# Shaping a nanobody against Gar1

The starting design is a nanobody that lays its CDR2, CDR3 and part of its framework across strands and loops of the target, Gar1, an H/ACA RNA-protein complex component from Archaeoglobaceae. Every structure and every effect on binding described here comes from computation, not experiment.

Target: MLKRIGIVAKISKTGNIIVKAEYVPKIGADVVDKRLRKIGYVYDVIGPVSQPYVVVRPKDKNPDLSGSELFVVIEDGRGGKGKGKGGRKKGGRKGEGSRKGRNR

Starting nanobody: QVQLVESGGGSVQAGGSLRLSCAASGSTSGINVMGWYRQAPGKQRELVAAIFSDDTALYADFVKGRFTISRDNAKNTVYLQMNSLKPEDTAVYYCKARVRVGPGSLEQYDYWGQGTQVTVSS

Structure prediction before any mutation:
Amino acid sequence: MLKRIGIVAKISKTGNIIVKAEYVPKIGADVVDKRLRKIGYVYDVIGPVSQPYVVVRPKDKNPDLSGSELFVVIEDGRGGKGKGKGGRKKGGRKGEGSRKGRNR
Amino acid sequence: QVQLVESGGGSVQAGGSLRLSCAASGSTSGINVMGWYRQAPGKQRELVAAIFSDDTALYADFVKGRFTISRDNAKNTVYLQMNSLKPEDTAVYYCKARVRVGPGSLEQYDYWGQGTQVTVSS
């Protein structure tokens, strides 16, 4: 149900929360703290698979969250097809990124 | 739509310094993060440092204050100052730019440079 993303490593100059991630959530997922208070949503994921970083866009101004744990709510048993909807749309070509830079 | 050209690589003795440059050209207005990755033979590519459009810098743990990433927005160029180099820093260093398109869609595209070799000898 509740899945830990990791520890907040840095707050950006514009207030985005950068998490050193142990688990990579879906972009757009709601992010909460350990008390289930809504912090924001997953805005971006950067870095290699071996050490990803999750960028969280906050909903409101936040106190310094450095060192805090952040979480997402994982839906168990969801049978929807939303994530497969664009699988064949192909993104088509955009330079040489079609094999690796394309989000499916 | 984005081309990246790295420069500044080369050979240096342990303890030395190098400064890498990555110049971006083309449709650069959509770049939301640029960064440096490295890959040594037989190892996976790893993040070294990244800089966001708001100038926030992020470093991998192994950097330990030895490297500094910076940006010159007027030149669309990102730099990596590497000090106190060690033999284990030997790798090909790649520049990467991420372009985010469309609000709401969260669609993103990655562009890579050709890589520049850094060799640190004992």

Numbering runs sequentially along each chain, not by an antibody scheme. The binder's CDR2 covers the target's hydrophobic Ile18, Ile46 and Val55 and the polar stretch from Lys10 to Thr14, while CDR3 meets the target's Tyr43 and Asp44. Each trial mutates the best design so far, called the parent.

## Trial 1

What follows from changing aspartate 54 to asparagine and tyrosine 59 to serine? In CDR2, Asp54 hydrogen-bonds to the target's Ser12, Thr14 and the Lys13 backbone, while Tyr59 only grazes its Tyr53.

The pair is predicted to be harmful, and no reliable pose emerges. That loop may prefer a charged acceptor, though either mutation could be responsible.

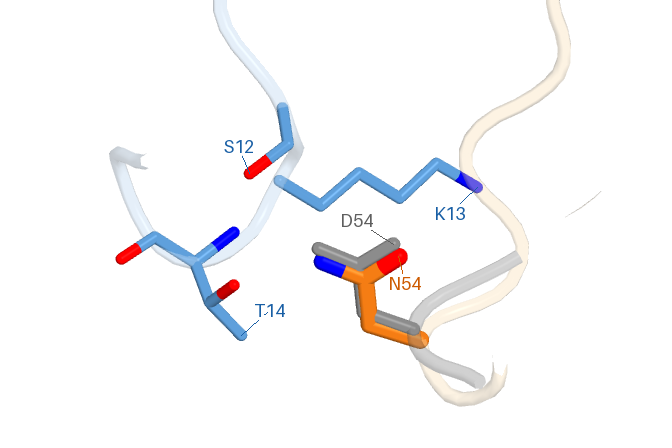
Aspartate 54 to asparagine, overlaid on the parent's pose by Ser12, Lys13 and Thr14, with old side chains gray, new ones orange and target residues blue. Only one of the repeated predictions is pictured each time, with dashes for its possible hydrogen bonds; some don't hold up in repeat predictions, and the text doesn't count them.

## Trial 2

How does CDR3 take arginine 100 to asparagine with tyrosine 109 to glutamine? Arg100 rests on the target's Tyr43 and bonds to its backbone; Tyr109 skims its Gly101 and Arg102.

Predicted affinity falls, and the placement becomes uncertain. Asparagine may offer Tyr43 too little surface.

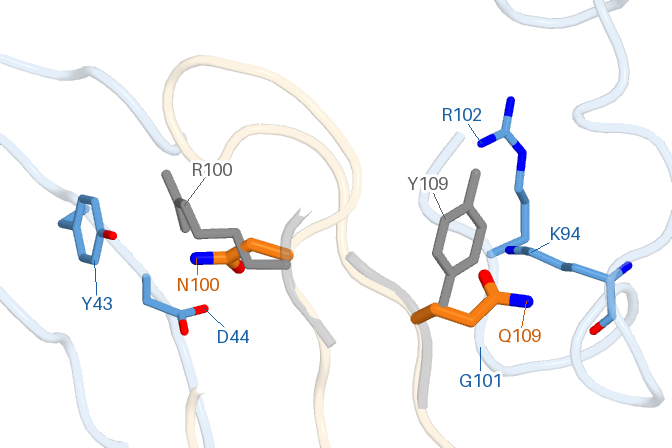
Arginine 100 to asparagine and tyrosine 109 to glutamine, overlaid near the target's Tyr43, Asp44, Gly101 and Arg102.

## Trial 3

What about phenylalanine 52 to tyrosine and aspartate 55 to arginine, both in CDR2? Phe52 sits on the target's Ile18, Ile46 and Val55, and Asp55 brushes its Lys13.

The modelled interface deteriorates, leaving no dependable pose. A hydroxyl among hydrocarbons could be costly, as could a positive charge beside lysine.

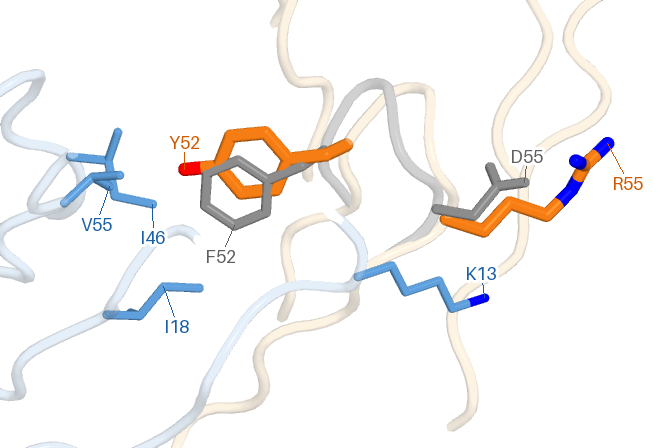
Phenylalanine 52 to tyrosine and aspartate 55 to arginine, overlaid near the target's Lys13, Ile18, Ile46 and Val55.

## Trial 4

Suppose we change asparagine 32 to leucine and phenylalanine 52 to leucine? Asn32, in CDR1, hydrogen-bonds to the target's Asp44, and Phe52 covers the hydrophobic patch.

The modelled interaction gets weaker, with no trustworthy docking. Leucine cannot make that hydrogen bond, and probably fills the patch less well than a ring.

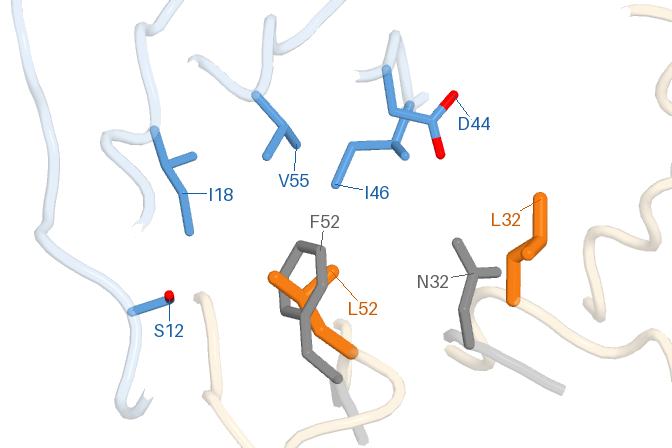
Asparagine 32 to leucine and phenylalanine 52 to leucine, with the target's Ile18, Asp44, Ile46 and Val55.

## Trial 5

Where do aspartate 54 to valine and tyrosine 59 to glycine lead? Asp54 holds the target's Ser12–Thr14 stretch, while Tyr59 is peripheral.

Predicted affinity drops and the pose is unresolved. Valine's side chain accepts no hydrogen bonds, and glycine might loosen the binder's strand.

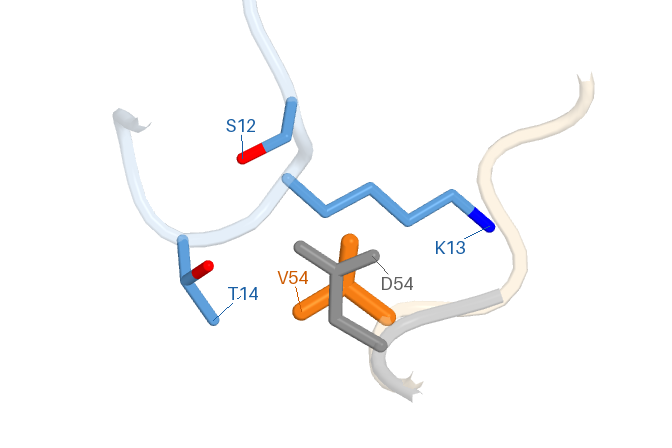
Aspartate 54 to valine, overlaid by the target's Ser12, Lys13 and Thr14.

## Trial 6

What if we make threonine 28 to isoleucine and threonine 56 to isoleucine? Thr28, in CDR1, has no lasting contact. Thr56, in CDR2, lies against the target's Lys10 and Ser12 and bonds to its Lys13 backbone.

These mutations are predicted to be harmful, and the binder finds no clear position. Losing the hydroxyl at 56 is the likelier cause.

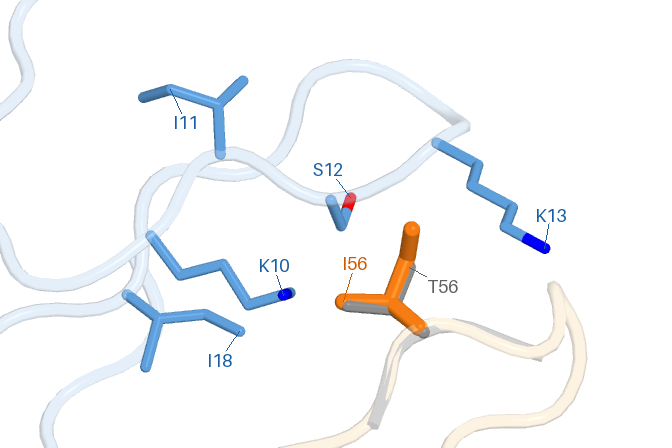
Threonine 56 to isoleucine, overlaid near the target's Lys10, Ser12 and Lys13.

## Trial 7

How do leucine 58 to tyrosine and arginine 98 to tryptophan fare? Leu58 touches the target's Ile18 and Tyr53. Arg98, in CDR3, forms a salt bridge with its Asp44 and bonds to its Val45 backbone.

The modelled interface deteriorates and lacks a credible pose. The salt bridge is impossible, and either large ring may crowd its neighbours.

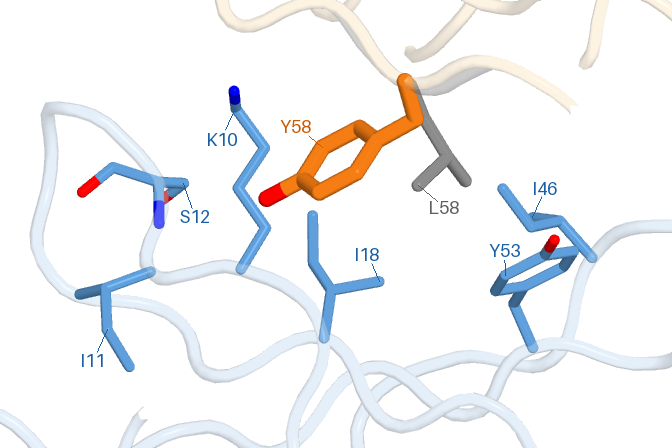
Leucine 58 to tyrosine, overlaid near the target's Ile18, Ile46 and Tyr53.

## Trial 8

What comes of phenylalanine 52 to leucine with arginine 100 to glutamine? The old residues lie on the target's hydrophobic patch and Tyr43, respectively.

Predicted binding weakens, again without a settled pose. Both replacements give up a broad, flat group, which may reduce packing.

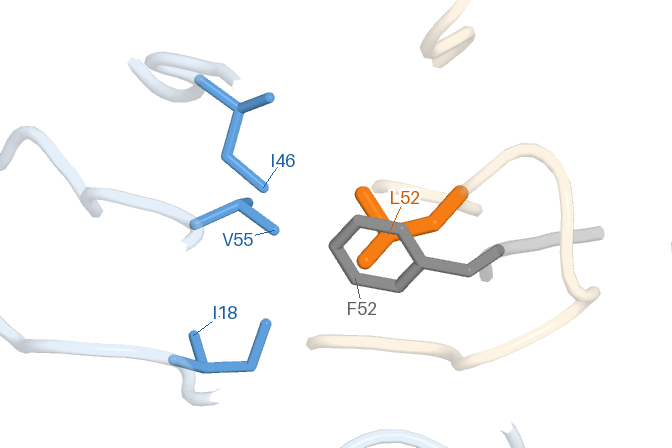
Phenylalanine 52 to leucine, with the target's Ile18, Ile46 and Val55.

## Trial 9

And phenylalanine 52 to tryptophan with arginine 98 to glutamate? Phe52 covers the hydrophobic patch, and Arg98 pairs with the target's Asp44.

Predicted affinity falls, and no convincing complex forms. Repulsion between glutamate and Asp44 is plausible, so this says little about tryptophan itself.

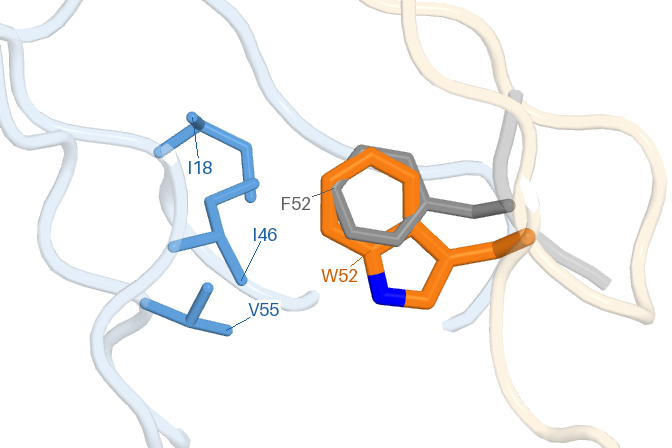
Phenylalanine 52 to tryptophan, with the target's Ile18, Ile46 and Val55.

## Trial 10

What happens with arginine 98 to histidine and glutamate 107 to valine? Arg98 engages the target's Asp44 and Val45, while Glu107, also in CDR3, just reaches its Arg102.

The modelled interface improves greatly, and this variant becomes the parent. In a shifted pose, His98 hydrogen-bonds to the target's Asp44 and packs against it and Ile46; Val107 makes no stable contact. The binder's Val33 now meets Ile46, and its Arg100 meets Asp44. A compact polar ring may allow closer seating, though the two mutations share the credit.

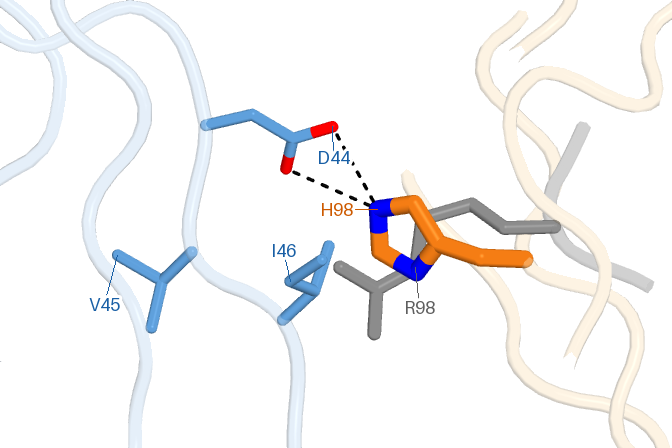
Arginine 98 to histidine, with the target's Asp44, Val45 and Ile46.

## Trial 11

How does this parent respond to phenylalanine 52 to tryptophan and glutamine 108 to phenylalanine? Phe52 lies on the hydrophobic patch, and Gln108, in CDR3, grazes the target's Ile27, Asp44 and Val45.

Predicted affinity rises, and both mutations carry forward. Trp52 packs on the target's Ile18 and Ile46, and Phe108 on its Asp44. As the pose moves, the binder's Leu106 reaches the target's Ile27 and Tyr43, while the binder's Val33, Leu47 and Leu58 lose some packing. The larger rings may bury more surface. Tryptophan's presence here also points to glutamate as the problem in trial 9.

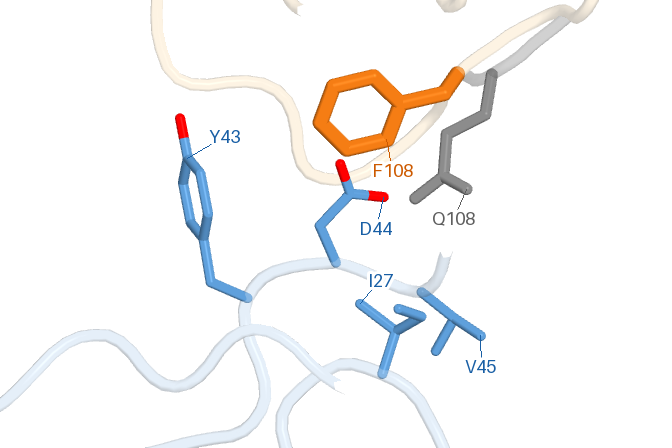
Glutamine 108 to phenylalanine, with the target's Ile27, Tyr43, Asp44 and Val45.

## Trial 12

What do aspartate 54 to methionine and phenylalanine 108 to lysine do? Asp54 bonds to the target's loop at Thr14, and Phe108 leans on its Asp44.

The modelled interaction gets much weaker, with no reliable pose. Lysine could in principle pair with Asp44, so suspicion falls on losing Asp54.

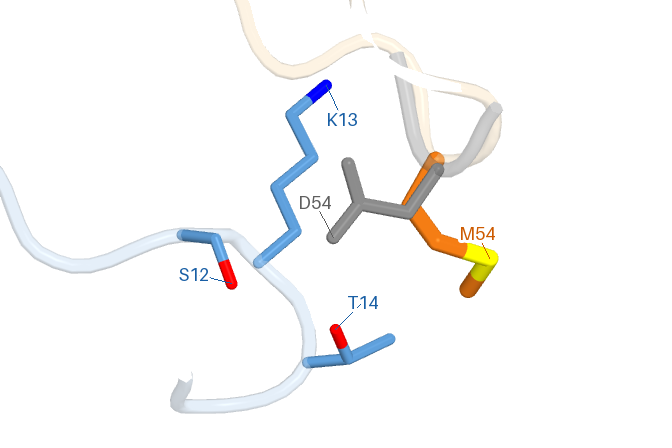
Aspartate 54 to methionine, overlaid by the target's Ser12, Lys13 and Thr14.

## Trial 13

What of aspartate 55 to tyrosine and arginine 100 to methionine? Asp55 brushes the target's Lys13. Arg100 bonds to and packs on its Tyr43, close to the like charge of its Arg57.

The pair is predicted to be very harmful, and the docking is uncertain. Methionine removes the repulsion but also the hydrogen-bonding group, and Asp55 may matter more than its light contact suggests.

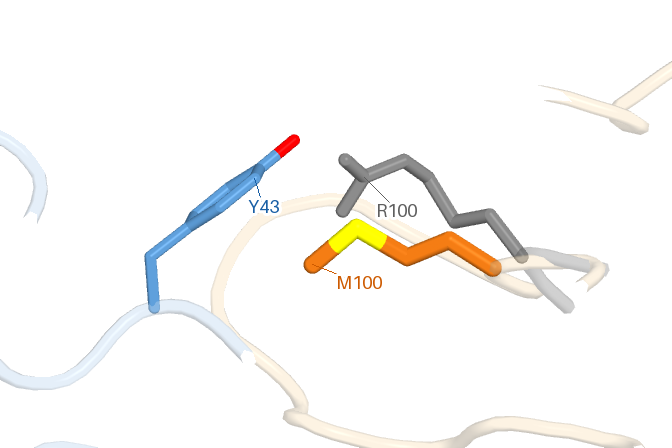
Arginine 100 to methionine, overlaid beside the target's Tyr43.

## Trial 14

Suppose we try alanine 50 to methionine and lysine 96 to glutamine? Ala50, in CDR2, hardly reaches the target's Ile46, and Lys96, in CDR3, skims its Gly47.

The modelled interface deteriorates. Met50 packs on the target's Ile46 and Tyr53, and Gln96 has no lasting contact. The pose shifts: the binder's Val33 and Leu47 regain packing, but its Tyr37 loses the target's Gly47 and its Trp52 loses Ile46. Methionine may displace more useful contacts than it adds.

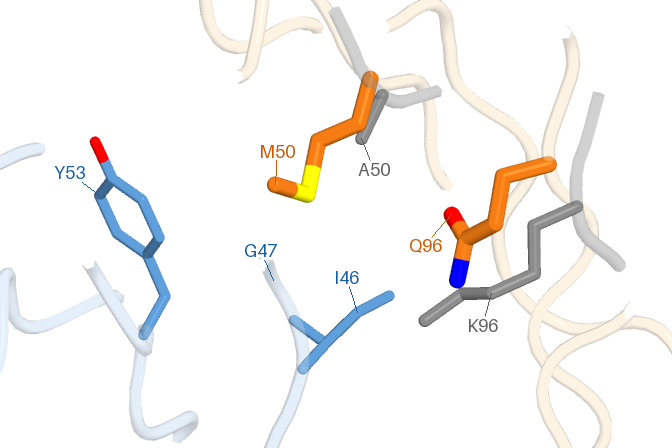
Alanine 50 to methionine and lysine 96 to glutamine, with the target's Ile46, Gly47 and Tyr53.

## Trial 15

Where do arginine 100 to histidine and phenylalanine 108 to arginine take us? Arg100 holds the target's Tyr43 near its Arg57, and Phe108 rests on its Asp44.

The modelled interaction gets stronger, giving a new parent. His100 packs on the target's Tyr43 and hydrogen-bonds to it and Asp44. Arg108 forms a salt bridge with Asp44 and bonds to the Tyr43 backbone, although the binder's Leu106 loses its packing. Together they probably move the positive charge away from Arg57 to a better partner.

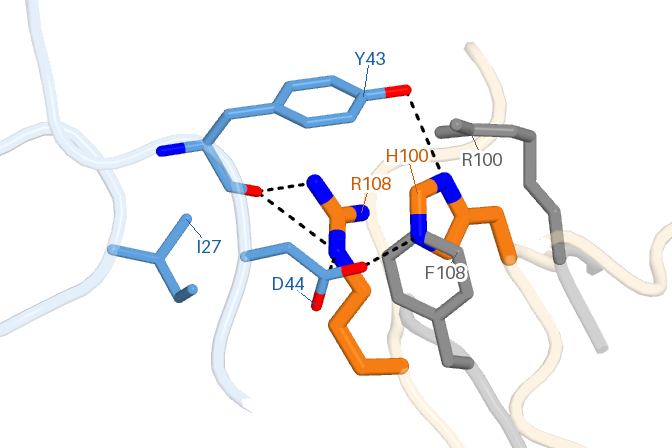
Arginine 100 to histidine and phenylalanine 108 to arginine, with the target's Ile27, Tyr43 and Asp44.

## Trial 16

What follows from valine 101 to proline and glycine 104 to aspartate? Neither old CDR3 residue steadily touches the target.

Predicted affinity is essentially unchanged, so the parent stays. Pro101 makes no stable contact, but in a shifted pose Asp104 forms a salt bridge with the target's Arg57, and the binder's Pro103 backbone bonds to Arg57 and Tyr43. The binder's His98 and His100 each loosen their hold on the target's Asp44, so gains and losses seem to cancel.

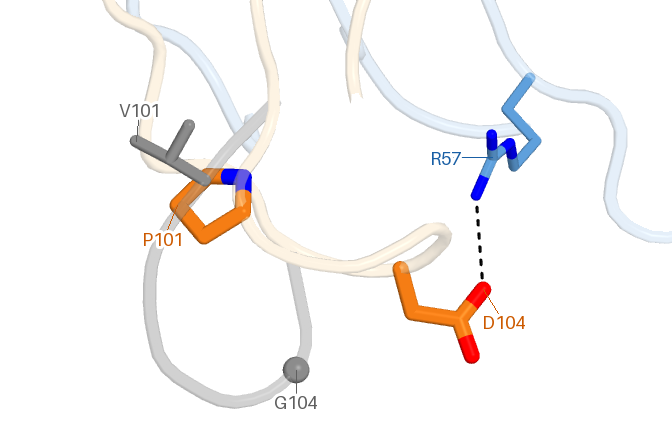
Valine 101 to proline and glycine 104 to aspartate near the target's Arg57, with the parent overlaid on the new pose.

## Trial 17

How about lysine 96 to arginine and arginine 108 to glutamate? Lys96 grazes the target's Gly47, while Arg108 holds its Asp44 and Tyr43 backbone.

Predicted affinity falls sharply, and no dependable pose remains. The charge reversal probably turns attraction to Asp44 into repulsion.

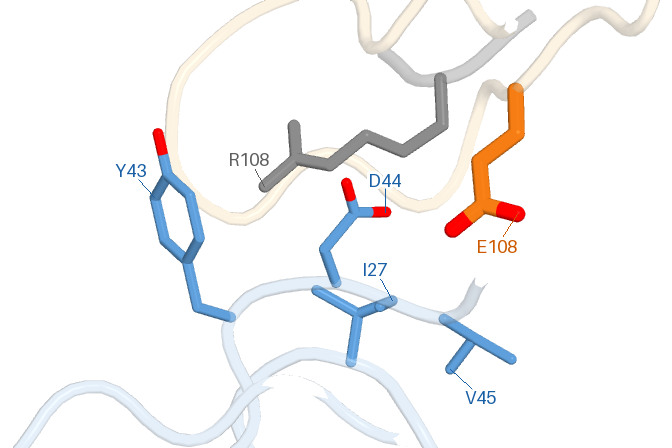
Arginine 108 to glutamate, with the target's Ile27, Tyr43, Asp44 and Val45.

## Trial 18

What results from aspartate 55 to asparagine and histidine 98 to glutamine? Asp55 lies lightly against the target's Lys13; His98 bonds to its Asp44 and packs there and on Ile46.

The modelled interface deteriorates badly, leaving the placement unclear. Glutamine can hydrogen-bond but may not reproduce the ring's fit, and the lost charge at 55 could also count.

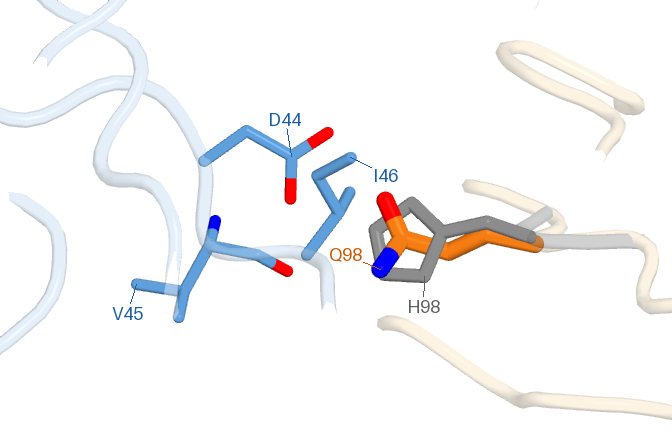
Histidine 98 to glutamine, overlaid by the target's Asp44, Val45 and Ile46.

## What this target wants

The best design comes from trial 15, with a confidently modelled interface and predicted binding far stronger than at the start. Its new residues are Trp52, His98, His100, Val107 and Arg108.

Final nanobody: QVQLVESGGGSVQAGGSLRLSCAASGSTSGINVMGWYRQAPGKQRELVAAIWSDDTALYADFVKGRFTISRDNAKNTVYLQMNSLKPEDTAVYYCKAHVHVGPGSLVRYDYWGQGTQVTVSS

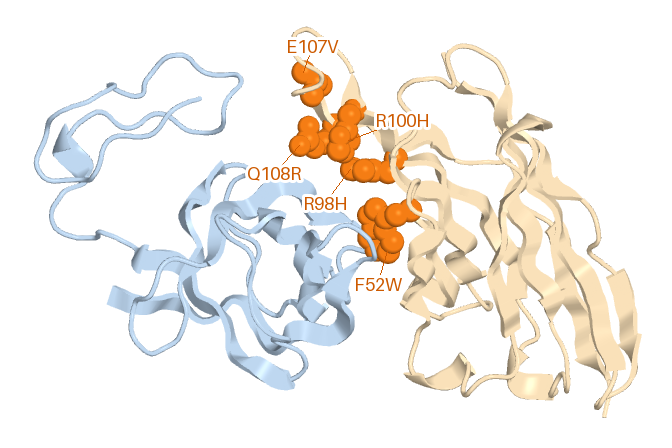
The final complex, with the target pale blue, the binder pale orange and changed side chains as orange spheres.

Mutations always came in pairs, so preferences at single positions are inferences. The predictions favor surrounding the target's Tyr43 and Asp44 with hydrogen-bonding side chains that also pack or pair charges: histidines at binder positions 98 and 100, and arginine at 108. They favor a large aromatic such as Trp52 on the target's Ile18, Ile46 and Val55, and the small, polar Asp54 and Thr56 along its Lys10–Thr14 stretch.

Supporting contacts remain from the start. The binder's Tyr37 holds the target's Gly47, its Leu47 and Leu58 rest on Tyr53, its Ala57 backbone bonds to Lys10, and its Asp61 pairs with Lys20.

The predictions disfavor acidic residues facing the target's Asp44, replacement of the binder's Asp54 or Asp55, leucine or tyrosine at 52, and added bulk at 50 or 58.